# Editing a nanobody against ribosomal protein bS6

The target is small ribosomal subunit protein bS6 from the Microgenomates group.

Target sequence: MINTFPFVMIITMRSYELTLILNAGLDKSSQEKVLTKIKKIIDDSGGKMGKVEEWGKRQLSYPIKKQKEGVYLLLTLELEGKEAKKIEEKLKLEESVLRHLLIRKE

Starting nanobody, numbered sequentially along the chain like the target: QVQLQESGGGLVQAGGSLRLSCVASGRSIRYADMVWFRQAPGKERKFVAAILGDETDYAESVKGRFTISRDNAKNTVHLQMNSLKPEDTAVYYCHSKFWRTLEEYWGKGTQVTVSS

The predicted pose of the binder on its target:
């Protein structure tokens, strides 16, 4: 055999939606710092943070960490599937993140 | 369009157990924040337990006695209630919040009565 058959390594990036509920006491500057930190977490995982939708301050269905309100954000992400769990664990360490929901699109 | 139907309530002696179910129709609850609330006569509705993804949360008054769980294949949420006390007497309501759309839905409730 003159050539080894080509072996293509396929890295599968998947689309995700990340909903965040942030501490309602954060001012705009502090919210931007949290988003920057989250972007770094995503970038370090080899992912890409896309669009950020700000849904604003909303009442929670029940108190979380003694907060009755939270600031809702929706982020689109591109991630390798294996990184999703790791990212969730890092988000749990963020004091300003009251709750998160990471959903694979498709 | 989305409907939540609770079942499993009833009369039980103190120290006993009940298992509540909340069956959802019209939409998958896989990615919903599913919550149990309860309301005693003349009292405000109060949080009992929640499940979102793999994460659970409980009111302090029920920790260690109640367990929330989800069966995605049956589109059902359960509340296992052990070591029941008369203070647990209430109408128990199932609530869903779909974070992608922010839609919220309530069941009609199921009565739980714990006699001493």
């Amino acid at each position: 055999m003159i050539n080894t058959f080509p072996f293509v390594m396929i890295i599968t990036m998947r689309s995700y939606e990340l909903t965040l509920i942030l501490n309602a006491g954060l001012d705009k500057s502090s919210q931007e710092k949290v988003l920057t930190k989250i972007k770094k977490i995503i970038d370090d995982s080899g992912g890409k943070m896309g669009k950020v939708e700000e849904w604003g301050k909303r009442q929670l269905s029940y108190p979380i960490k003694k907060q009755k309100e939270g600031v809702y954000l929706l982020l689109t992400l591109e991630l390798e599937g294996k990184e999703a769990k790791k990212i969730e664990e890092k988000l749990k360490l963020e004091e300003s993140v009251l709750r998160h929901l990471l959903i694979r699109k498709e | 369009q989305v409907q939540l139907q609770e079942s499993g309530g009833g009369l039980v002696q103190a120290g006993g157990s009940l298992r509540l179910s909340c069956v959802a129709s019209g939409r998958s609850i896989r990615y919903a924040d599913m919550v149990w609330f309860r309301q005693a006569p003349g009292k405000e509705r109060k949080f009992v337990a929640a499940i979102l993804g793999d994460e659970t949360d409980y009111a302090e008054s029920v920790k260690g006695r109640f367990t929330i769980s989800r069966d995605n294949a049956k589109n059902t949420v359960h509340l296992q209630m052990n070591s029941l006390k008369p203070e647990d007497t209430a109408v128990y309501y199932c609530h869903s919040k779909f974070w992608r759309t922010l839609e919220e839905y309530w069941g009609k409730g199921t009565q739980v009565t714990v006699s001493s």

The structures and binding effects described here, however plausible, are computed predictions and have not been measured.

## Tyr31Phe, Asp54Ala and Arg100Gln

The mutant carrying Tyr31Phe, Asp54Ala and Arg100Gln is predicted to associate with the target less readily than the reference (the best design so far, here the starting nanobody). In CDR1, Phe31 rests against target Ile103 as the tyrosine does. Ala54 in CDR2 gives up a salt bridge to target Lys85, and Gln100 in CDR3 trades one to target Glu17 for a glancing contact. The lost charge pairs are plausible causes, but the edits cannot be separated here.

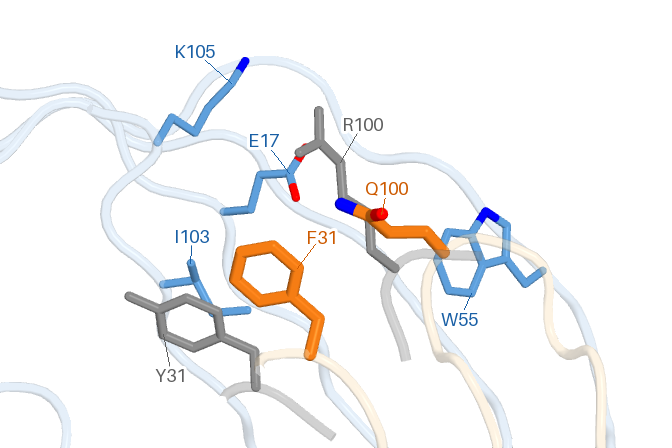
Arg100Gln and Tyr31Phe near target Glu17, Trp55, Ile103 and Lys105, with old side chains gray, new ones orange and target residues blue. Dashes in these pictures mark polar contacts in a single prediction; the description keeps to bonds found in a majority of the models.

## Val35Asp, Ile51Arg and Glu104Met

With Val35Asp, Ile51Arg and Glu104Met, the modelled complex seems far more loosely bound. In the reference, binder Val35 lies against target Tyr62, while Ile51 and Glu104 only brush target Arg99 and Ser61, respectively. The mutant cannot be placed reliably on the target, so its contacts are unknown. A charge beside the tyrosine ring may be costly, but any of the edits could be responsible.

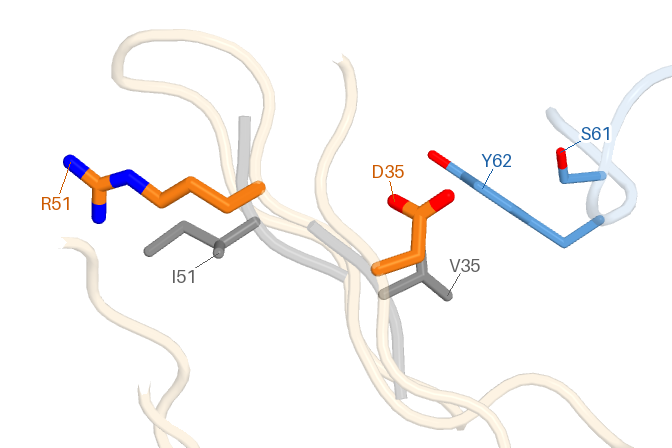
Val35Asp and Ile51Arg, shown with target Ser61 and Tyr62.

## Asp54Glu

The predicted effect of Asp54Glu on binding, judged against the reference, is neutral. Glutamate keeps the negative charge in CDR2 and forms the same salt bridge to target Lys85. A flexible lysine can presumably accommodate a partner one carbon longer.

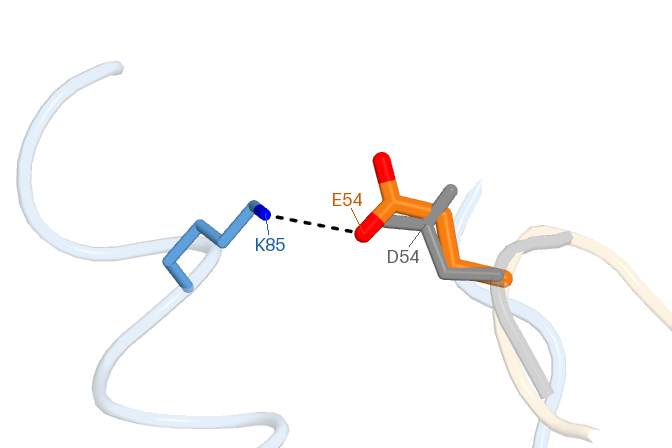
Asp54Glu beside target Lys85.

## Ile51Asp

Ile51Asp is expected to make a poorer binder than the reference. The CDR2 isoleucine only grazes target Arg99, and the aspartate finds no lasting partner. Other contacts shift: binder Leu52 moves from target Leu101 to Tyr62, and binder Trp99 from target Ile21 to Ile103. Position 51 usually faces a nanobody's core, so a charge here may unsettle the loop from within.

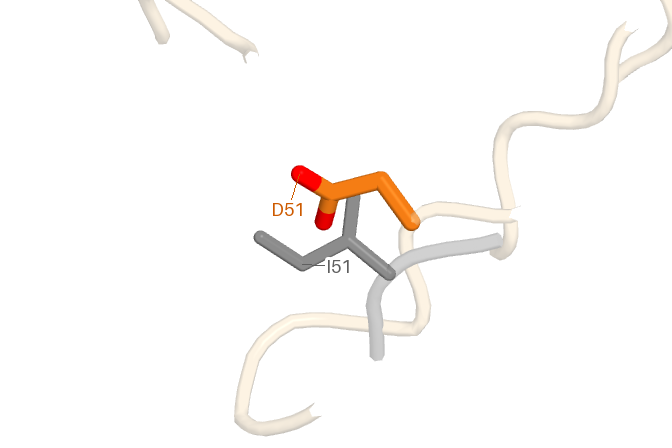
Ile51Asp, with no target residue near enough to be drawn.

## Tyr31Lys

The Tyr31Lys mutant is predicted to associate about as readily as the reference. The lysine lies against target Ile103 just as the tyrosine does. Its chain of carbons can probably stand in for the ring, suggesting that this contact needs some nonpolar surface but not an aromatic one.

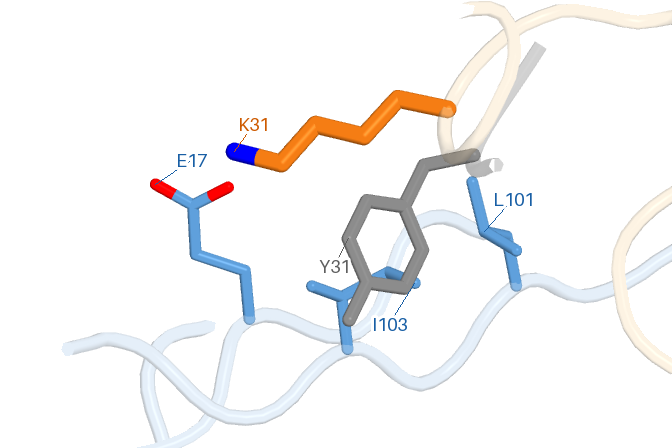
Tyr31Lys near target Glu17, Leu101 and Ile103.

## Arg100Gln

With Arg100Gln alone, the modelled complex seems just as tightly bound. The salt bridge to target Glu17 gives way to hydrogen bonds with Glu17 and Thr19 and packing against Ile103. Binder Tyr31 also reaches target Leu101, and binder Asp33 hydrogen-bonds to target Tyr62. These gains may offset the lost charge pair. The first mutant's decline therefore probably involves its other edits or their combination.

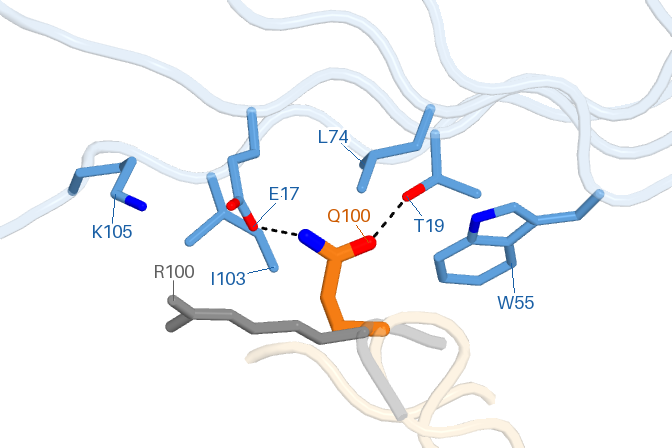
Arg100Gln among target Glu17, Thr19, Trp55 and Ile103.

## Gly53Lys

The predicted effect of Gly53Lys, judged against the reference, is an improvement. The CDR2 glycine makes no stable contact. Lysine forms a salt bridge with Glu88 on a target helix, lies along target Leu101 and hydrogen-bonds to the backbone of target Leu102. Both halves of the side chain seem useful, the carbon stem for the leucine and the charged tip for polar partners. This mutant becomes the reference.

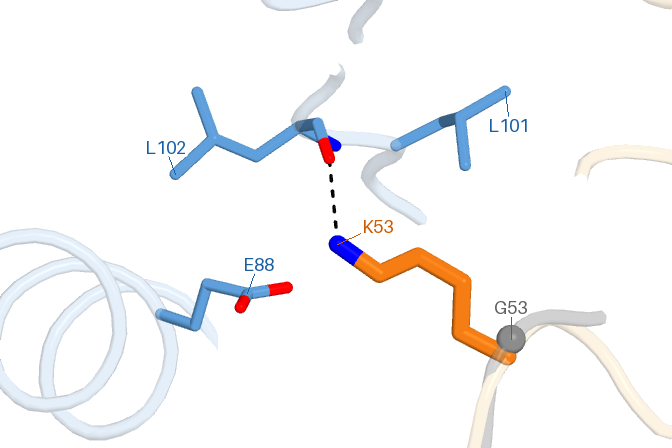
Gly53Lys with target Glu88, Leu101 and Leu102.

## Arg100Pro

Arg100Pro is expected to bind more poorly than the reference. Arginine packs and pairs with target Glu17, whereas proline only skims Glu17, Thr19 and Trp55. Binder Asp54 loses its bridge to target Lys85, and binder Lys97 switches its hydrogen bond from target Tyr72 to Ser61. Unlike glutamine, proline offers no polar side chain in exchange, and its rigid ring may also distort CDR3.

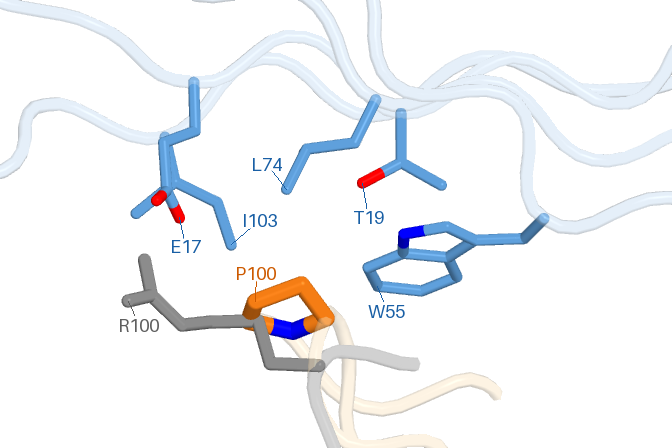
Arg100Pro near target Glu17, Thr19 and Trp55.

## Trp99Gly

The Trp99Gly mutant is predicted to associate far less readily than the reference. The CDR3 tryptophan covers Thr19, Ile21, Arg99, His100 and Leu101 on the target's strands, a patch that glycine hardly reaches. CDR2 suffers too: binder Lys53 loses its backbone hydrogen bond, Asp54 its bridge to target Lys85, and Glu55 its packing on target Lys92. Removing the side chain probably leaves a gap and makes the loop more flexible.

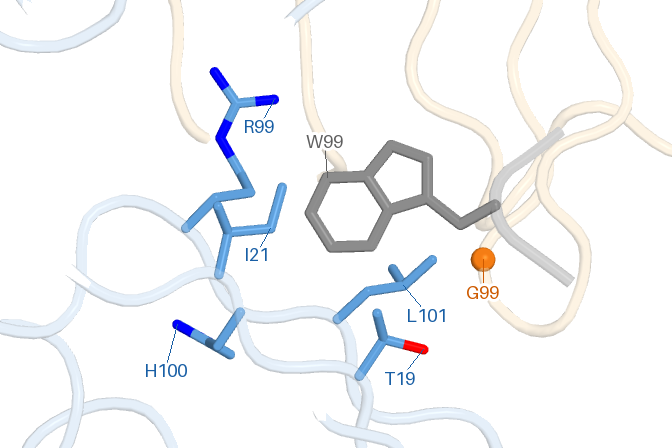
Trp99Gly over target Thr19, Ile21, Arg99, His100 and Leu101.

## Trp99Leu

With Trp99Leu, the modelled complex seems more tightly bound. Of the tryptophan's broad footprint, leucine retains only target Leu101, and binder Leu52 comes away from target Arg99. However, binder Asp57 gains a salt bridge to that arginine, and binder Asp33 settles against target Tyr62. A medium nonpolar side chain may let CDR2 seat better without leaving the gap that glycine does. Leu99 joins Lys53 in the reference.

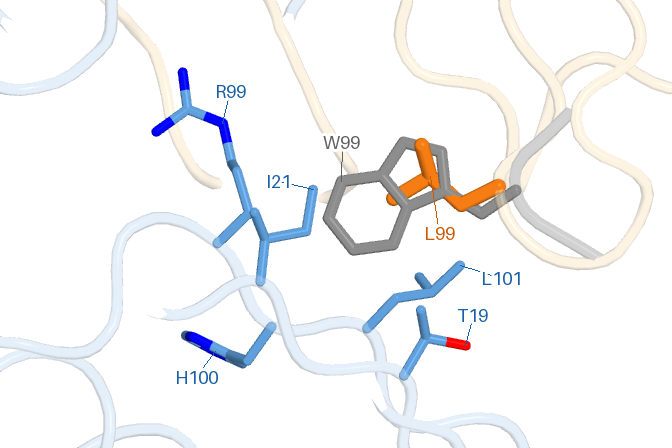
Trp99Leu over target Thr19, Ile21, Arg99, His100 and Leu101.

## Glu55Leu

The predicted effect of Glu55Leu, judged against the reference, is neutral. The CDR2 glutamate both packs against target Lys92 and forms a salt bridge with it. Leucine keeps the packing and adds target His100, while binder Leu52 regains target Arg99 and binder Asp54 comes close to the similarly charged target Glu89. Better packing seems to balance poorer electrostatics, and the edit is not kept at this stage.

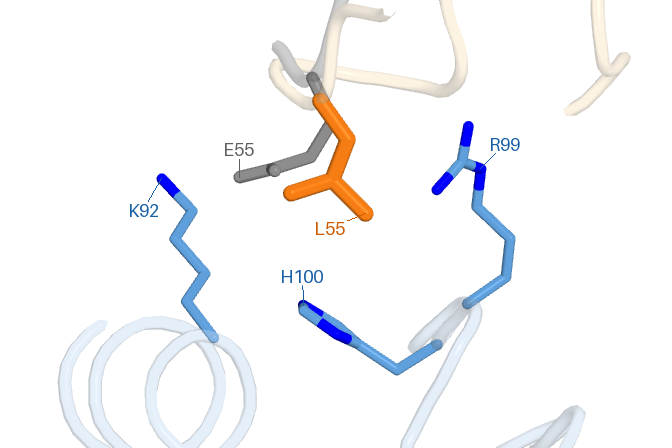
Glu55Leu beside target Lys92, Arg99 and His100.

## Glu103Asp

Glu103Asp is expected to be on par with the reference. Neither acid makes lasting contact with the target from this CDR3 position, so shortening the side chain while keeping its charge has little to disturb.

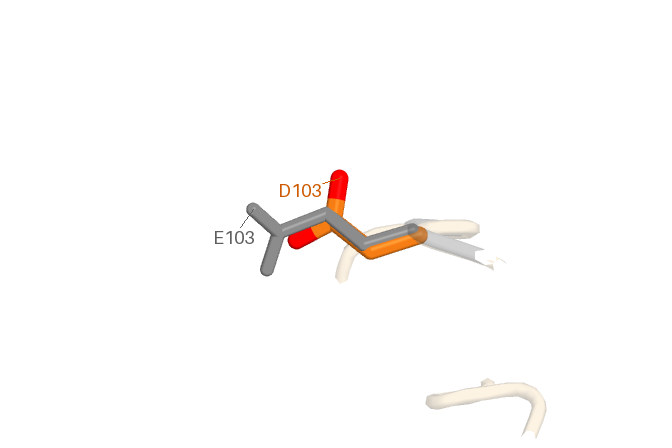
Glu103Asp, with no target residue within drawing distance.

## Leu52Ile

The Leu52Ile mutant is predicted to associate less readily than the reference. Isoleucine keeps this CDR2 position's contact with target Leu101 and adds target Arg99, but binder Asp57 loses its salt bridge to that arginine. Branching closer to the backbone may crowd the charge pair, so an added contact need not be a gain.

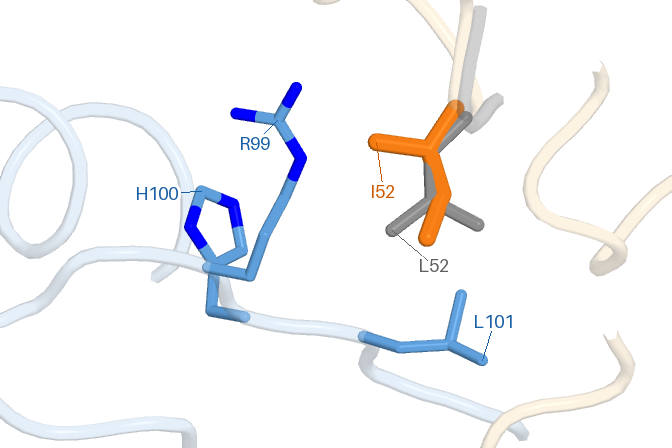
Leu52Ile next to target Arg99, His100 and Leu101.

## Ala50Val

With Ala50Val, the modelled complex seems far more loosely bound. Both side chains meet target Tyr62 from the base of CDR2. In the mutant, target Arg99 pairs with binder Asp33 instead of Asp57 and touches binder Leu52, while binder Glu104 hydrogen-bonds to target Ser61. Valine may be too bulky for the space beside the tyrosine, although the contacts alone do not explain so large a drop.

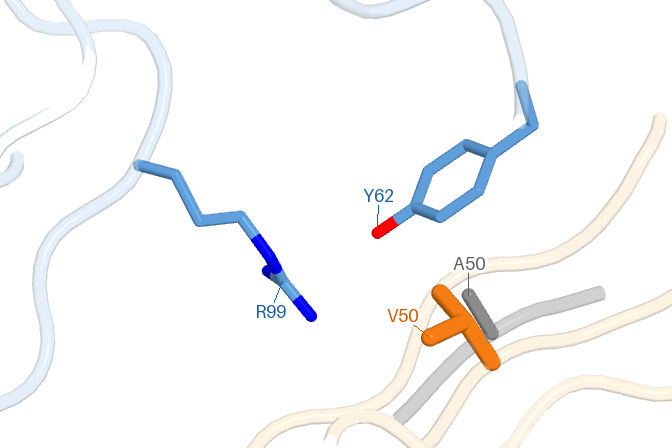
Ala50Val with target Tyr62 and Arg99.

## Asp57Ala

The predicted effect of Asp57Ala, judged against the reference, is a large reduction. Alanine cannot form this CDR2 position's salt bridge to target Arg99 and only brushes target Tyr62. Binder Leu52 gains contact with the arginine, evidently without compensating. This is the most direct evidence that the bridge matters, and it fits the declines with Leu52Ile and Ala50Val, which also break it.

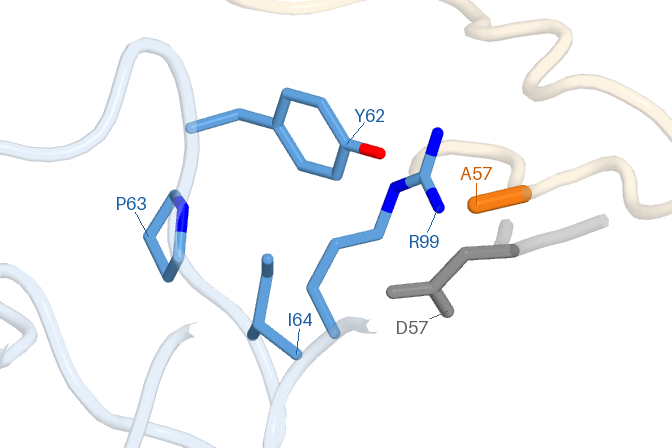
Asp57Ala near target Tyr62, Pro63, Ile64 and Arg99.

## Asp33Glu, Glu55Leu and Thr56Ile

Asp33Glu, Glu55Leu and Thr56Ile together are expected to make a better binder than the reference. In CDR1, Glu33 hydrogen-bonds to target Ser61, replacing the aspartate's contacts with Tyr62. Leu55 exchanges the salt bridge to target Lys92 for broader packing across Lys92, Arg99 and His100. Position 56 has no stable contact before or after.

Elsewhere, binder Leu52 meets target Arg99, binder Asp57 packs against target Tyr62, and binder Lys97 hydrogen-bonds to the backbone of target Gln59, while binder Leu99 eases off target Leu101. Glu55Leu alone is neutral, so the gain seems to need at least one companion edit, though which is unknown. All three enter the reference.

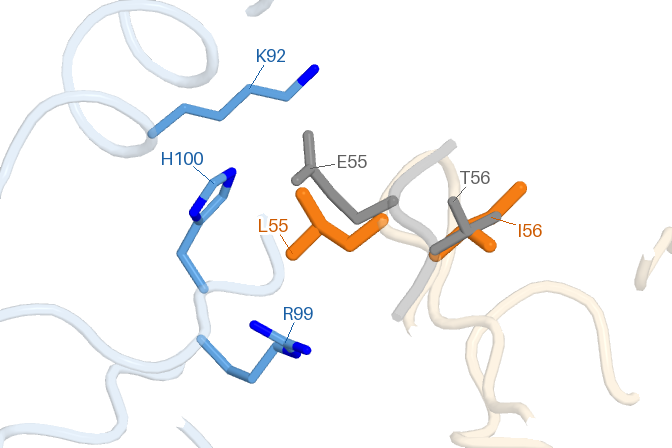
Glu55Leu and Thr56Ile, shown with target Lys92, Arg99 and His100.

## Leu99Val

The Leu99Val mutant is predicted to associate about as readily as the reference. By now the CDR3 leucine touches the target only lightly, whereas valine packs against target Thr19 and Leu101. The closer contact brings no clear gain, suggesting that a modest nonpolar side chain suffices and its exact shape matters little. Leucine stays.

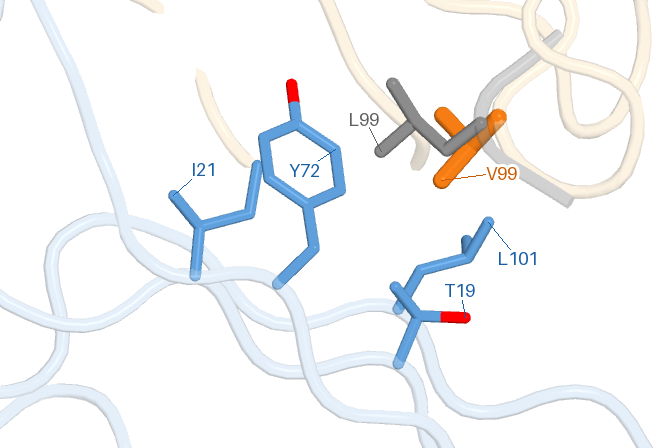
Leu99Val near target Thr19, Ile21, Tyr72 and Leu101.

## Leu52Asn

With Leu52Asn, the modelled complex seems far more loosely bound. Leucine sits against target Arg99 and Leu101, while asparagine only grazes the arginine. Binder Leu55 loses target His100 and binder Asp54 approaches the negatively charged target Glu88, although binder Leu99 regains target Leu101. A polar amide probably suits this nonpolar surface poorly. Together with the isoleucine result, this suggests that both hydrophobicity and shape count here.

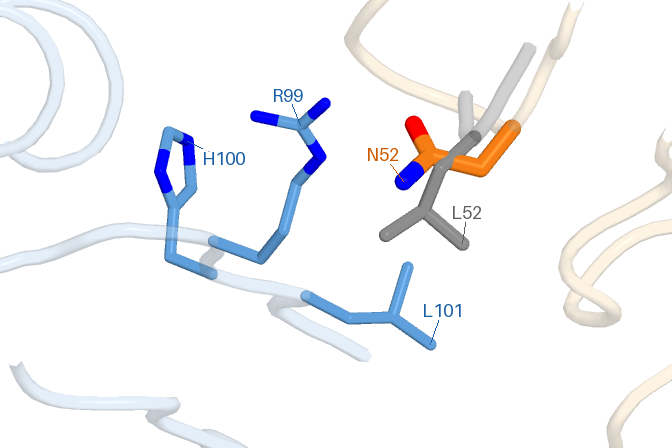
Leu52Asn next to target Arg99, His100 and Leu101.

## The final design

The best design carries Asp33Glu, Gly53Lys, Glu55Leu, Thr56Ile and Trp99Leu. It is predicted to bind far better than the starting nanobody, and its interface is modelled with confidence.

Final sequence: QVQLQESGGGLVQAGGSLRLSCVASGRSIRYAEMVWFRQAPGKERKFVAAILKDLIDYAESVKGRFTISRDNAKNTVHLQMNSLKPEDTAVYYCHSKFLRTLEEYWGKGTQVTVSS

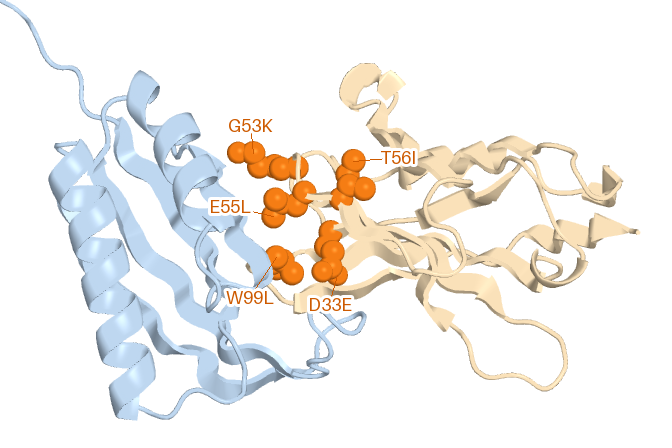
The whole final complex, with the target pale blue, the binder pale orange and side chains that differ from the start as orange spheres.

## What this target wants from a binder

The predictions favor an interface built largely on CDR2. They call for aspartate at binder position 57 to pair with target Arg99, leucine at 52 to cover Arg99 and Leu101, and lysine at 53 to reach Glu88 and the Leu102 backbone. Target Tyr62 rests against binder Val35, Phe47 and Ala50, and position 50 seems to need a small side chain.

In CDR3, the predictions favor a medium nonpolar residue at binder position 99, either leucine or valine, and a long polar one at 100, either arginine or glutamine, facing target Glu17. Binder Lys97 hydrogen-bonds to target Gln59 and Tyr72, and binder Leu102 packs against target Arg58 and Tyr72, but neither is tested by an edit. Glu33, Leu55 and Ile56 are supported only as a group. Binder positions 31, 54 and 103 tolerate the single substitutions tried.

The changes to avoid, on these predictions, are extra bulk at binder position 50, aspartate at 51, isoleucine or asparagine at 52, glycine at 99, proline at 100, and anything that separates binder Asp57 from target Arg99.